Student: The target is a DsrE/DsrF-like family protein from Heliomicrobium: MKIIYHVGDMQGWPKVFNSLGGFFQVAPQSFDLLILANGPGVQGLVKTDNPQGDFSPYERLPELVEKGAKILACENALRRNNIDVKDLPAFVSTVSSSIVELAEKQAAGYSYIRA

The starting antibody Fv, numbered sequentially along each chain, is: VH: EVKLHQSGAELVNPGASVKISCKAPGYTSIRNFIEWVKQRPGHGLEWIGEINPNSGRTNYNEKFKDKATFTADTSSNTAYMQLSSLTSDDSAVYYCAKRQYRYWGQGTTVTVSS VL: DIELTQSPSSMYASLGERVTITCKASQDVKLFLNWFQQKPGKSPKTLIYHVKYLFDGVPSRFSGSGSGQDYSLIISSLEFEDMGIYYCLQMSSSTSTFGGGTKLELK

Tutor: All structures and binding effects here are computed predictions, not measurements.

Student: In the first round, is the binder predicted to attach better after H:R31N?

Tutor: Yes, it attaches better in the model. In CDR-H1, arginine hydrogen-bonds to the backbone of target N82 and rests on I83. Asparagine lies against target D87 instead, and nearby H:S29 gains a hydrogen bond to D87. The shorter side chain may let the loop settle more comfortably. This variant becomes the reference, the design to beat.

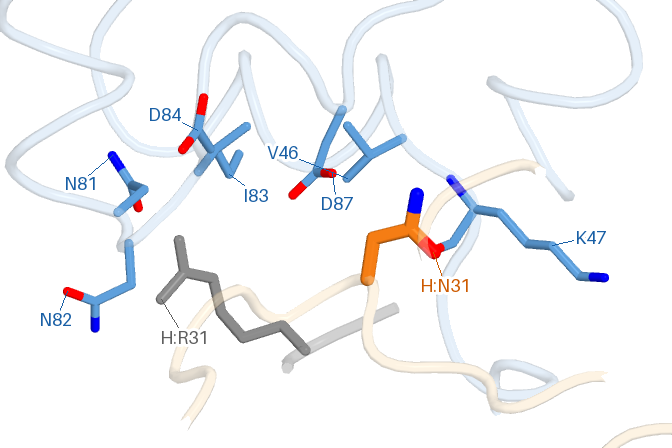
H:R31N near target N82, I83 and D87, with the old side chain gray, the new one orange and target residues blue. Here and below, any dashes link polar atoms that lie close in one sampled model; a bond that most other predictions lack is treated as absent in the text.

Student: Compare H:S55A with the reference: which is predicted to bind more tightly?

Tutor: Neither; they look equivalent. This CDR-H2 serine hydrogen-bonds to target D49, while alanine merely touches it. Hydrogen bonds from CDR-H3 also shift, so either they compensate or the serine's bond matters little. The reference keeps serine.

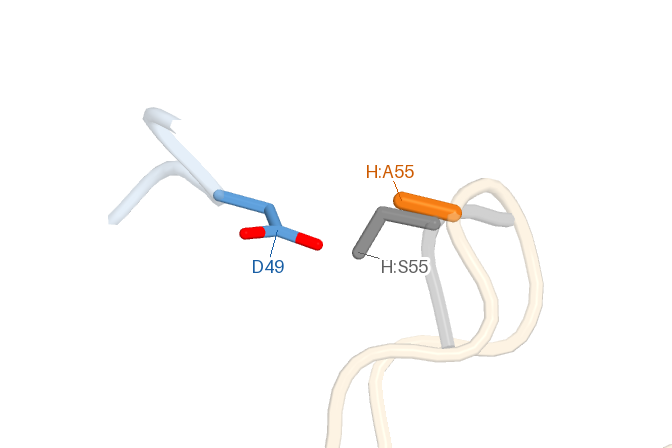
H:S55A beside target D49.

Student: Tell me whether H:N31L gains or loses predicted affinity.

Tutor: It loses affinity in the prediction. Leucine keeps the contact with target D87 and adds V46, T48 and I83, yet the extra contact doesn't pay. Perhaps a greasy side chain is a poor neighbor for that aspartate. Asparagine stays.

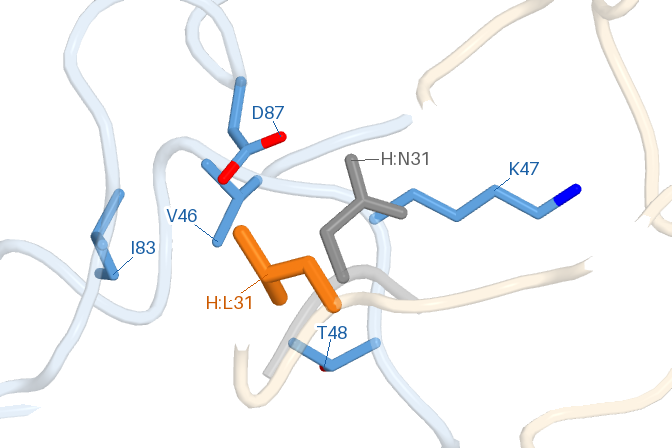
H:N31L among target V46, T48, I83 and D87.

Student: Is L:F32G an upgrade for predicted binding?

Tutor: No, it's a large predicted downgrade. The CDR-L1 phenylalanine sits against target Y58, E59 and P62, and with glycine the complex cannot be placed reliably. Removing the ring probably empties an important patch and makes the loop floppier.

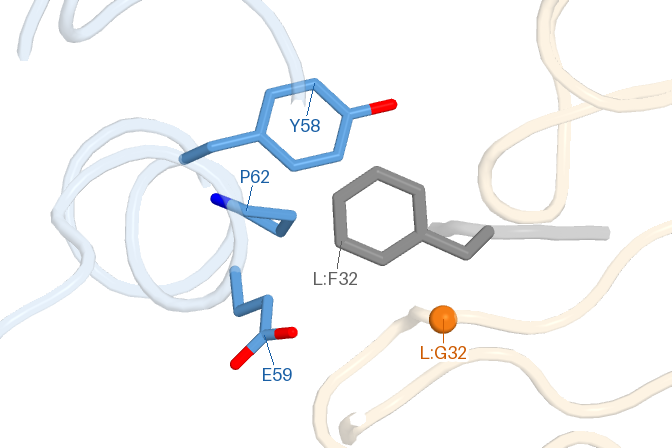
L:F32G facing target Y58, E59 and P62.

Student: Would H:N31D be expected to lose grip on the target?

Tutor: Yes, its predicted grip loosens sharply. Aspartate gives up the contact with target D87 and only grazes K47. H:F33 also leaves target T48, and CDR-H3 rearranges its hydrogen bonds. Since aspartate and asparagine are nearly the same shape, repulsion from D87 is a likely cause.

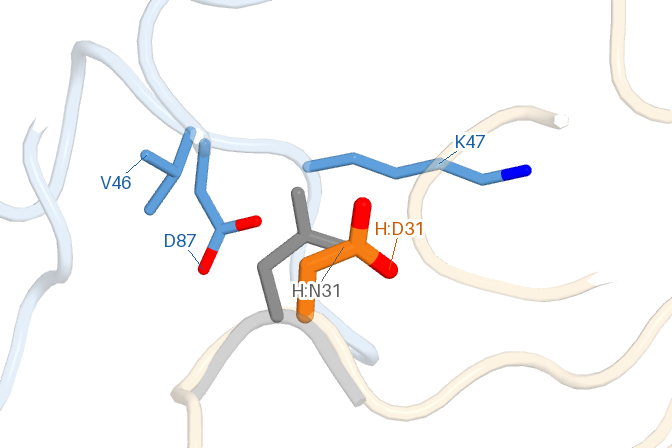
H:N31D near target V46, K47 and D87.

Student: Would H:F33V be a gain or a loss for modelled binding?

Tutor: A heavy loss in the model. This CDR-H1 ring lies against target K47 and T48, and the valine variant has no dependable binding pose. Valine is hydrophobic too, but presumably lacks the reach and flat face to cover that loop.

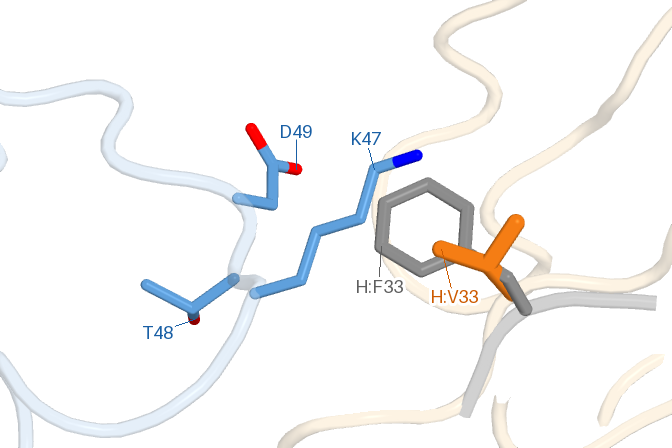
H:F33V beside target K47, T48 and D49.

Student: Does the binder attach better after H:R102W, going by the predictions?

Tutor: No, it is predicted to attach much less well. The CDR-H3 arginine lies against target K86 despite their like charges, whereas tryptophan finds no lasting contact. H:K98 gains a salt bridge to target D87, but H:S29 loses its bond there, and H:R99 loses its packing on target D84 and nears the positive K47. The bulky ring seems to unsettle the surrounding loops.

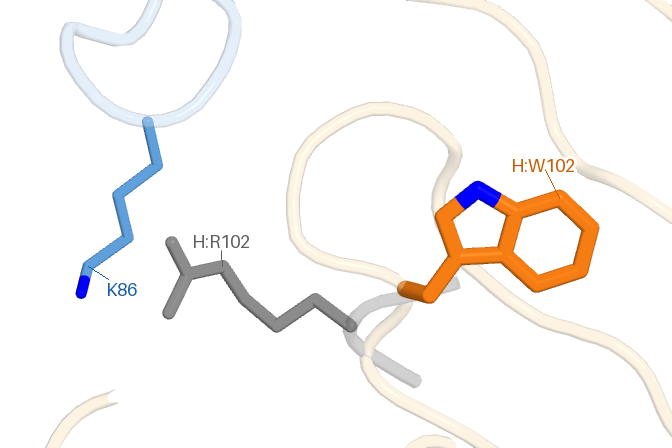
H:R102W beside target K86.

Student: Which is predicted to bind more tightly, H:F33Y/L:H50L or the reference?

Tutor: The reference, by a wide predicted margin. There, H:F33 covers target K47 and T48, while L:H50 in CDR-L2 contacts target P89, A90 and F91 and hydrogen-bonds to the A90 backbone. The variant yields no trustworthy pose, and this round cannot divide the blame between the replacements.

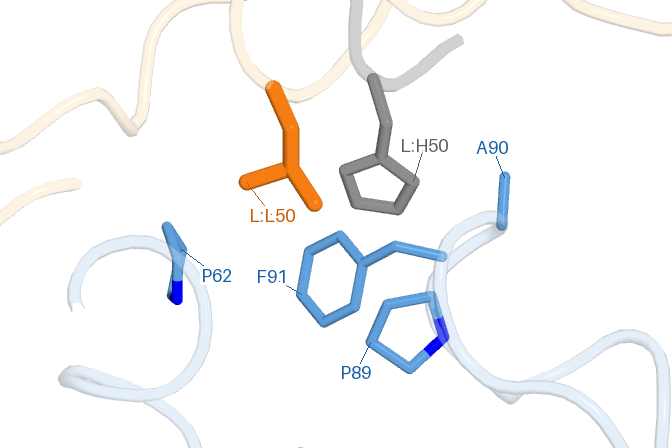
L:H50L near target P89, A90 and F91.

Student: Does H:R57T/L:Y49V gain or lose computed affinity?

Tutor: It gains computed affinity. In CDR-H2, arginine only leans on target D49, whereas threonine also hydrogen-bonds to it. In the light framework, valine keeps just a trace of tyrosine's contact with target A90. Elsewhere, H:R99 settles against target D87 and H:R102 bonds to the K86 backbone. Neither replacement can be credited alone, and both enter the reference.

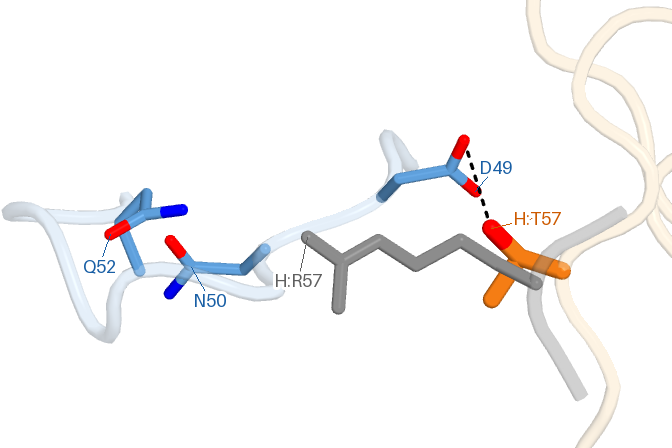
H:R57T near target D49, N50 and Q52.

Student: Do the predictions make L:H50S an upgrade?

Tutor: No, it's a predicted downgrade. Serine only brushes target A90 and F91, losing histidine's contact with P89 and its bond to the A90 backbone. It is polar, but probably too short for either job.

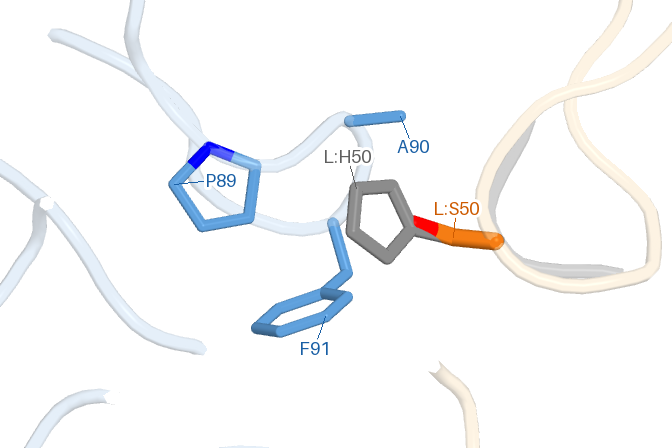
L:H50S facing target P89, A90 and F91.

Student: If H:Q100L were made, would we expect it to lose grip?

Tutor: No, its predicted grip stays about the same. This CDR-H3 glutamine hydrogen-bonds to target Y58. Leucine makes only faint contact with Y58, D87 and L88, while H:R102 gains packing on target K86. The bond appears dispensable, but with nothing gained, glutamine stays.

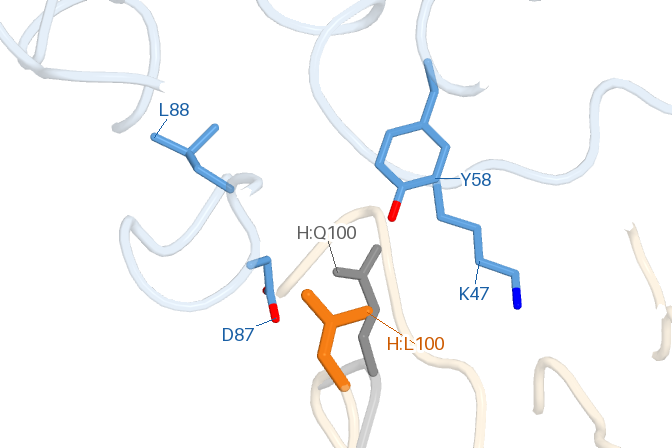
H:Q100L near target Y58, D87 and L88.

Student: Would L:Y53F be a predicted gain or loss?

Tutor: Neither one, in the model. Both rings rest on target A90 and F91 from CDR-L2, which suggests the hydroxyl adds little. The reference keeps tyrosine.

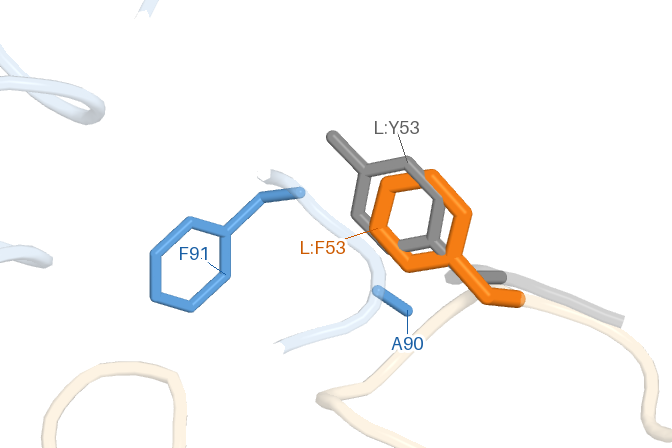
L:Y53F beside target A90 and F91.

Student: After H:Y103F/L:Y53S, is the binder expected to attach better?

Tutor: No, it is expected to attach less well. H:Y103 in CDR-H3 only skims target K86, and phenylalanine has no consistent contact. L:S53 loses target F91 and scarcely reaches A90. Losing that ring is a plausible cause, though the two replacements aren't separated here.

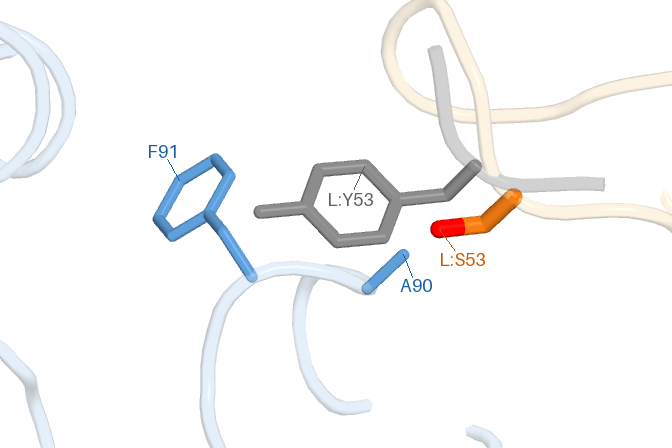
L:Y53S beside target A90 and F91.

Student: Compare H:S55D with the reference: which binds more tightly in the model?

Tutor: Neither; the predictions look equivalent. Aspartate trades the hydrogen bond to target D49 for a like charge close by. Meanwhile H:N31 gains contact with target K47, and H:R99 loses packing on D87. The contacts don't explain why the repulsion goes unpunished, but together with the alanine result this suggests a tolerant position. Serine stays.

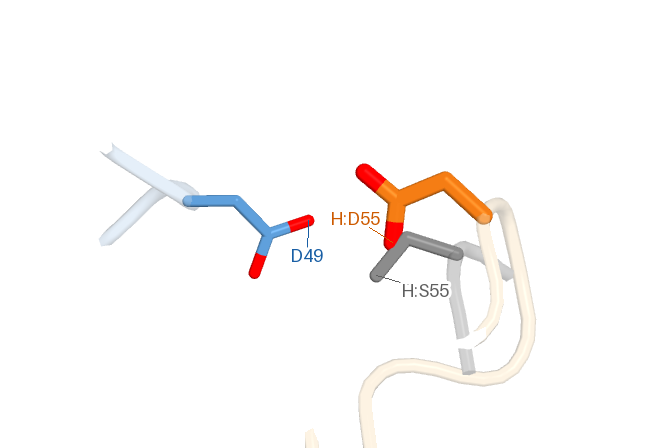
H:S55D beside target D49.

Student: Tell me whether L:L31I gains or loses modelled affinity.

Tutor: It loses a great deal in the model. The CDR-L1 leucine meets target P62, V65 and E66. Isoleucine keeps P62 and E66 but swaps V65 for F91, and H:N52 loses packing on target D49. Branching closer to the backbone may spoil the fit against this helix, though such modest shifts hardly explain so large a drop.

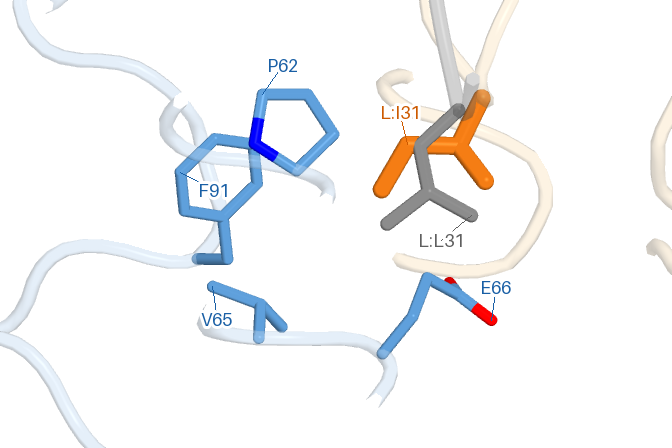
L:L31I among target P62, V65, E66 and F91.

Student: Is L:H50L by itself a predicted upgrade?

Tutor: No, it's a steep predicted downgrade. Leucine still touches target P89 and F91, but loses A90 and its backbone hydrogen bond. L:L31 also slips off target V65, and H:R99 loses packing on D87. With serine falling short too, the site seems to want both histidine's flat ring and its polar nitrogen. This replacement could explain the earlier pair's loss, so the effect of H:F33Y remains unknown.

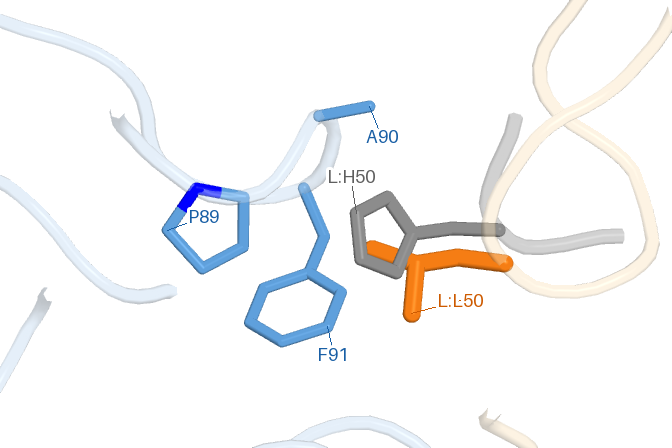
L:H50L facing target P89, A90 and F91.

Student: Would H:R99Y be expected to lose grip?

Tutor: No, its predicted grip tightens greatly. The CDR-H3 arginine forms salt bridges with target D84 and D87. Tyrosine gives those up, but hydrogen-bonds to D84 and lies across D84, K86 and D87, while framework H:V2 gains contact with K86. A neutral ring may suit this mixed-charge patch better than a flexible positive side chain. This variant becomes the reference.

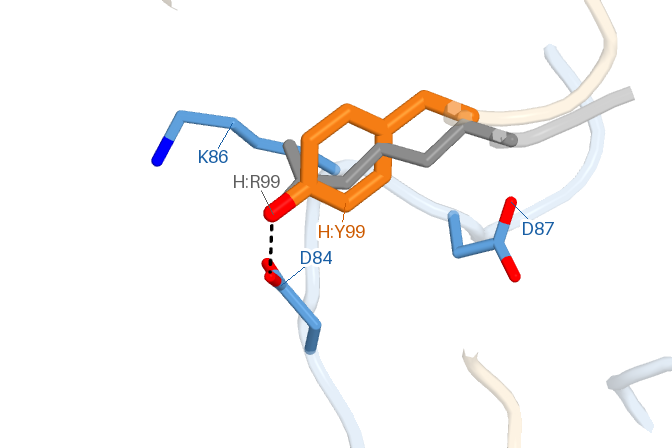
H:R99Y beside target D84, K86 and D87.

Student: Which design is best overall?

Tutor: That one, carrying H:R31N/H:R57T/H:R99Y/L:Y49V. It has a confidently modelled interface and is predicted to bind far better than the start: VH: EVKLHQSGAELVNPGASVKISCKAPGYTSINNFIEWVKQRPGHGLEWIGEINPNSGTTNYNEKFKDKATFTADTSSNTAYMQLSSLTSDDSAVYYCAKYQYRYWGQGTTVTVSS VL: DIELTQSPSSMYASLGERVTITCKASQDVKLFLNWFQQKPGKSPKTLIVHVKYLFDGVPSRFSGSGSGQDYSLIISSLEFEDMGIYYCLQMSSSTSTFGGGTKLELK

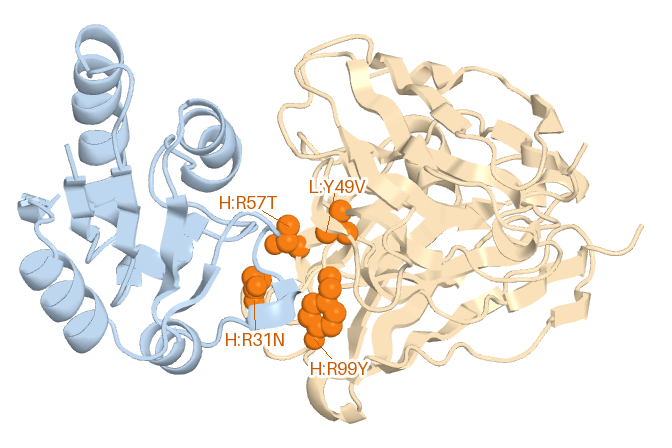
The whole final complex, with the target pale blue, the binder pale orange and side chains that differ from the start as orange spheres.

Student: What does this target want from a binder?

Tutor: The predictions favor closely fitted rings and hydrophobic side chains, supported by well-placed polar groups. On the light chain, they favor L:F32 and L:L31 against the target helix around P62, and L:H50 on the P89 to F91 loop, bonded to the A90 backbone. Either tyrosine or phenylalanine serves beside it at L:53.

On the heavy chain, they favor the H:F33 ring over target K47 and T48, H:Y99 across target D84, K86 and D87, and H:R102 reaching the backbone of target K86 and L88. At H:31, small, neutral, polar asparagine does best of those tried. H:T57 and L:V49 are supported only as a pair, while H:55 and H:100 tolerate the replacements tried. The salt bridges from H:E50 to target K47 and L:K30 to target E63 are present in the final model, but their worth is untested.

The predictions argue against shrinking the rings at H:33 and L:32, isoleucine at L:31, serine or leucine at L:50, aspartate or leucine at H:31, and tryptophan at H:102. Above all, they caution against assuming that more contacts, or a salt bridge, must improve the fit.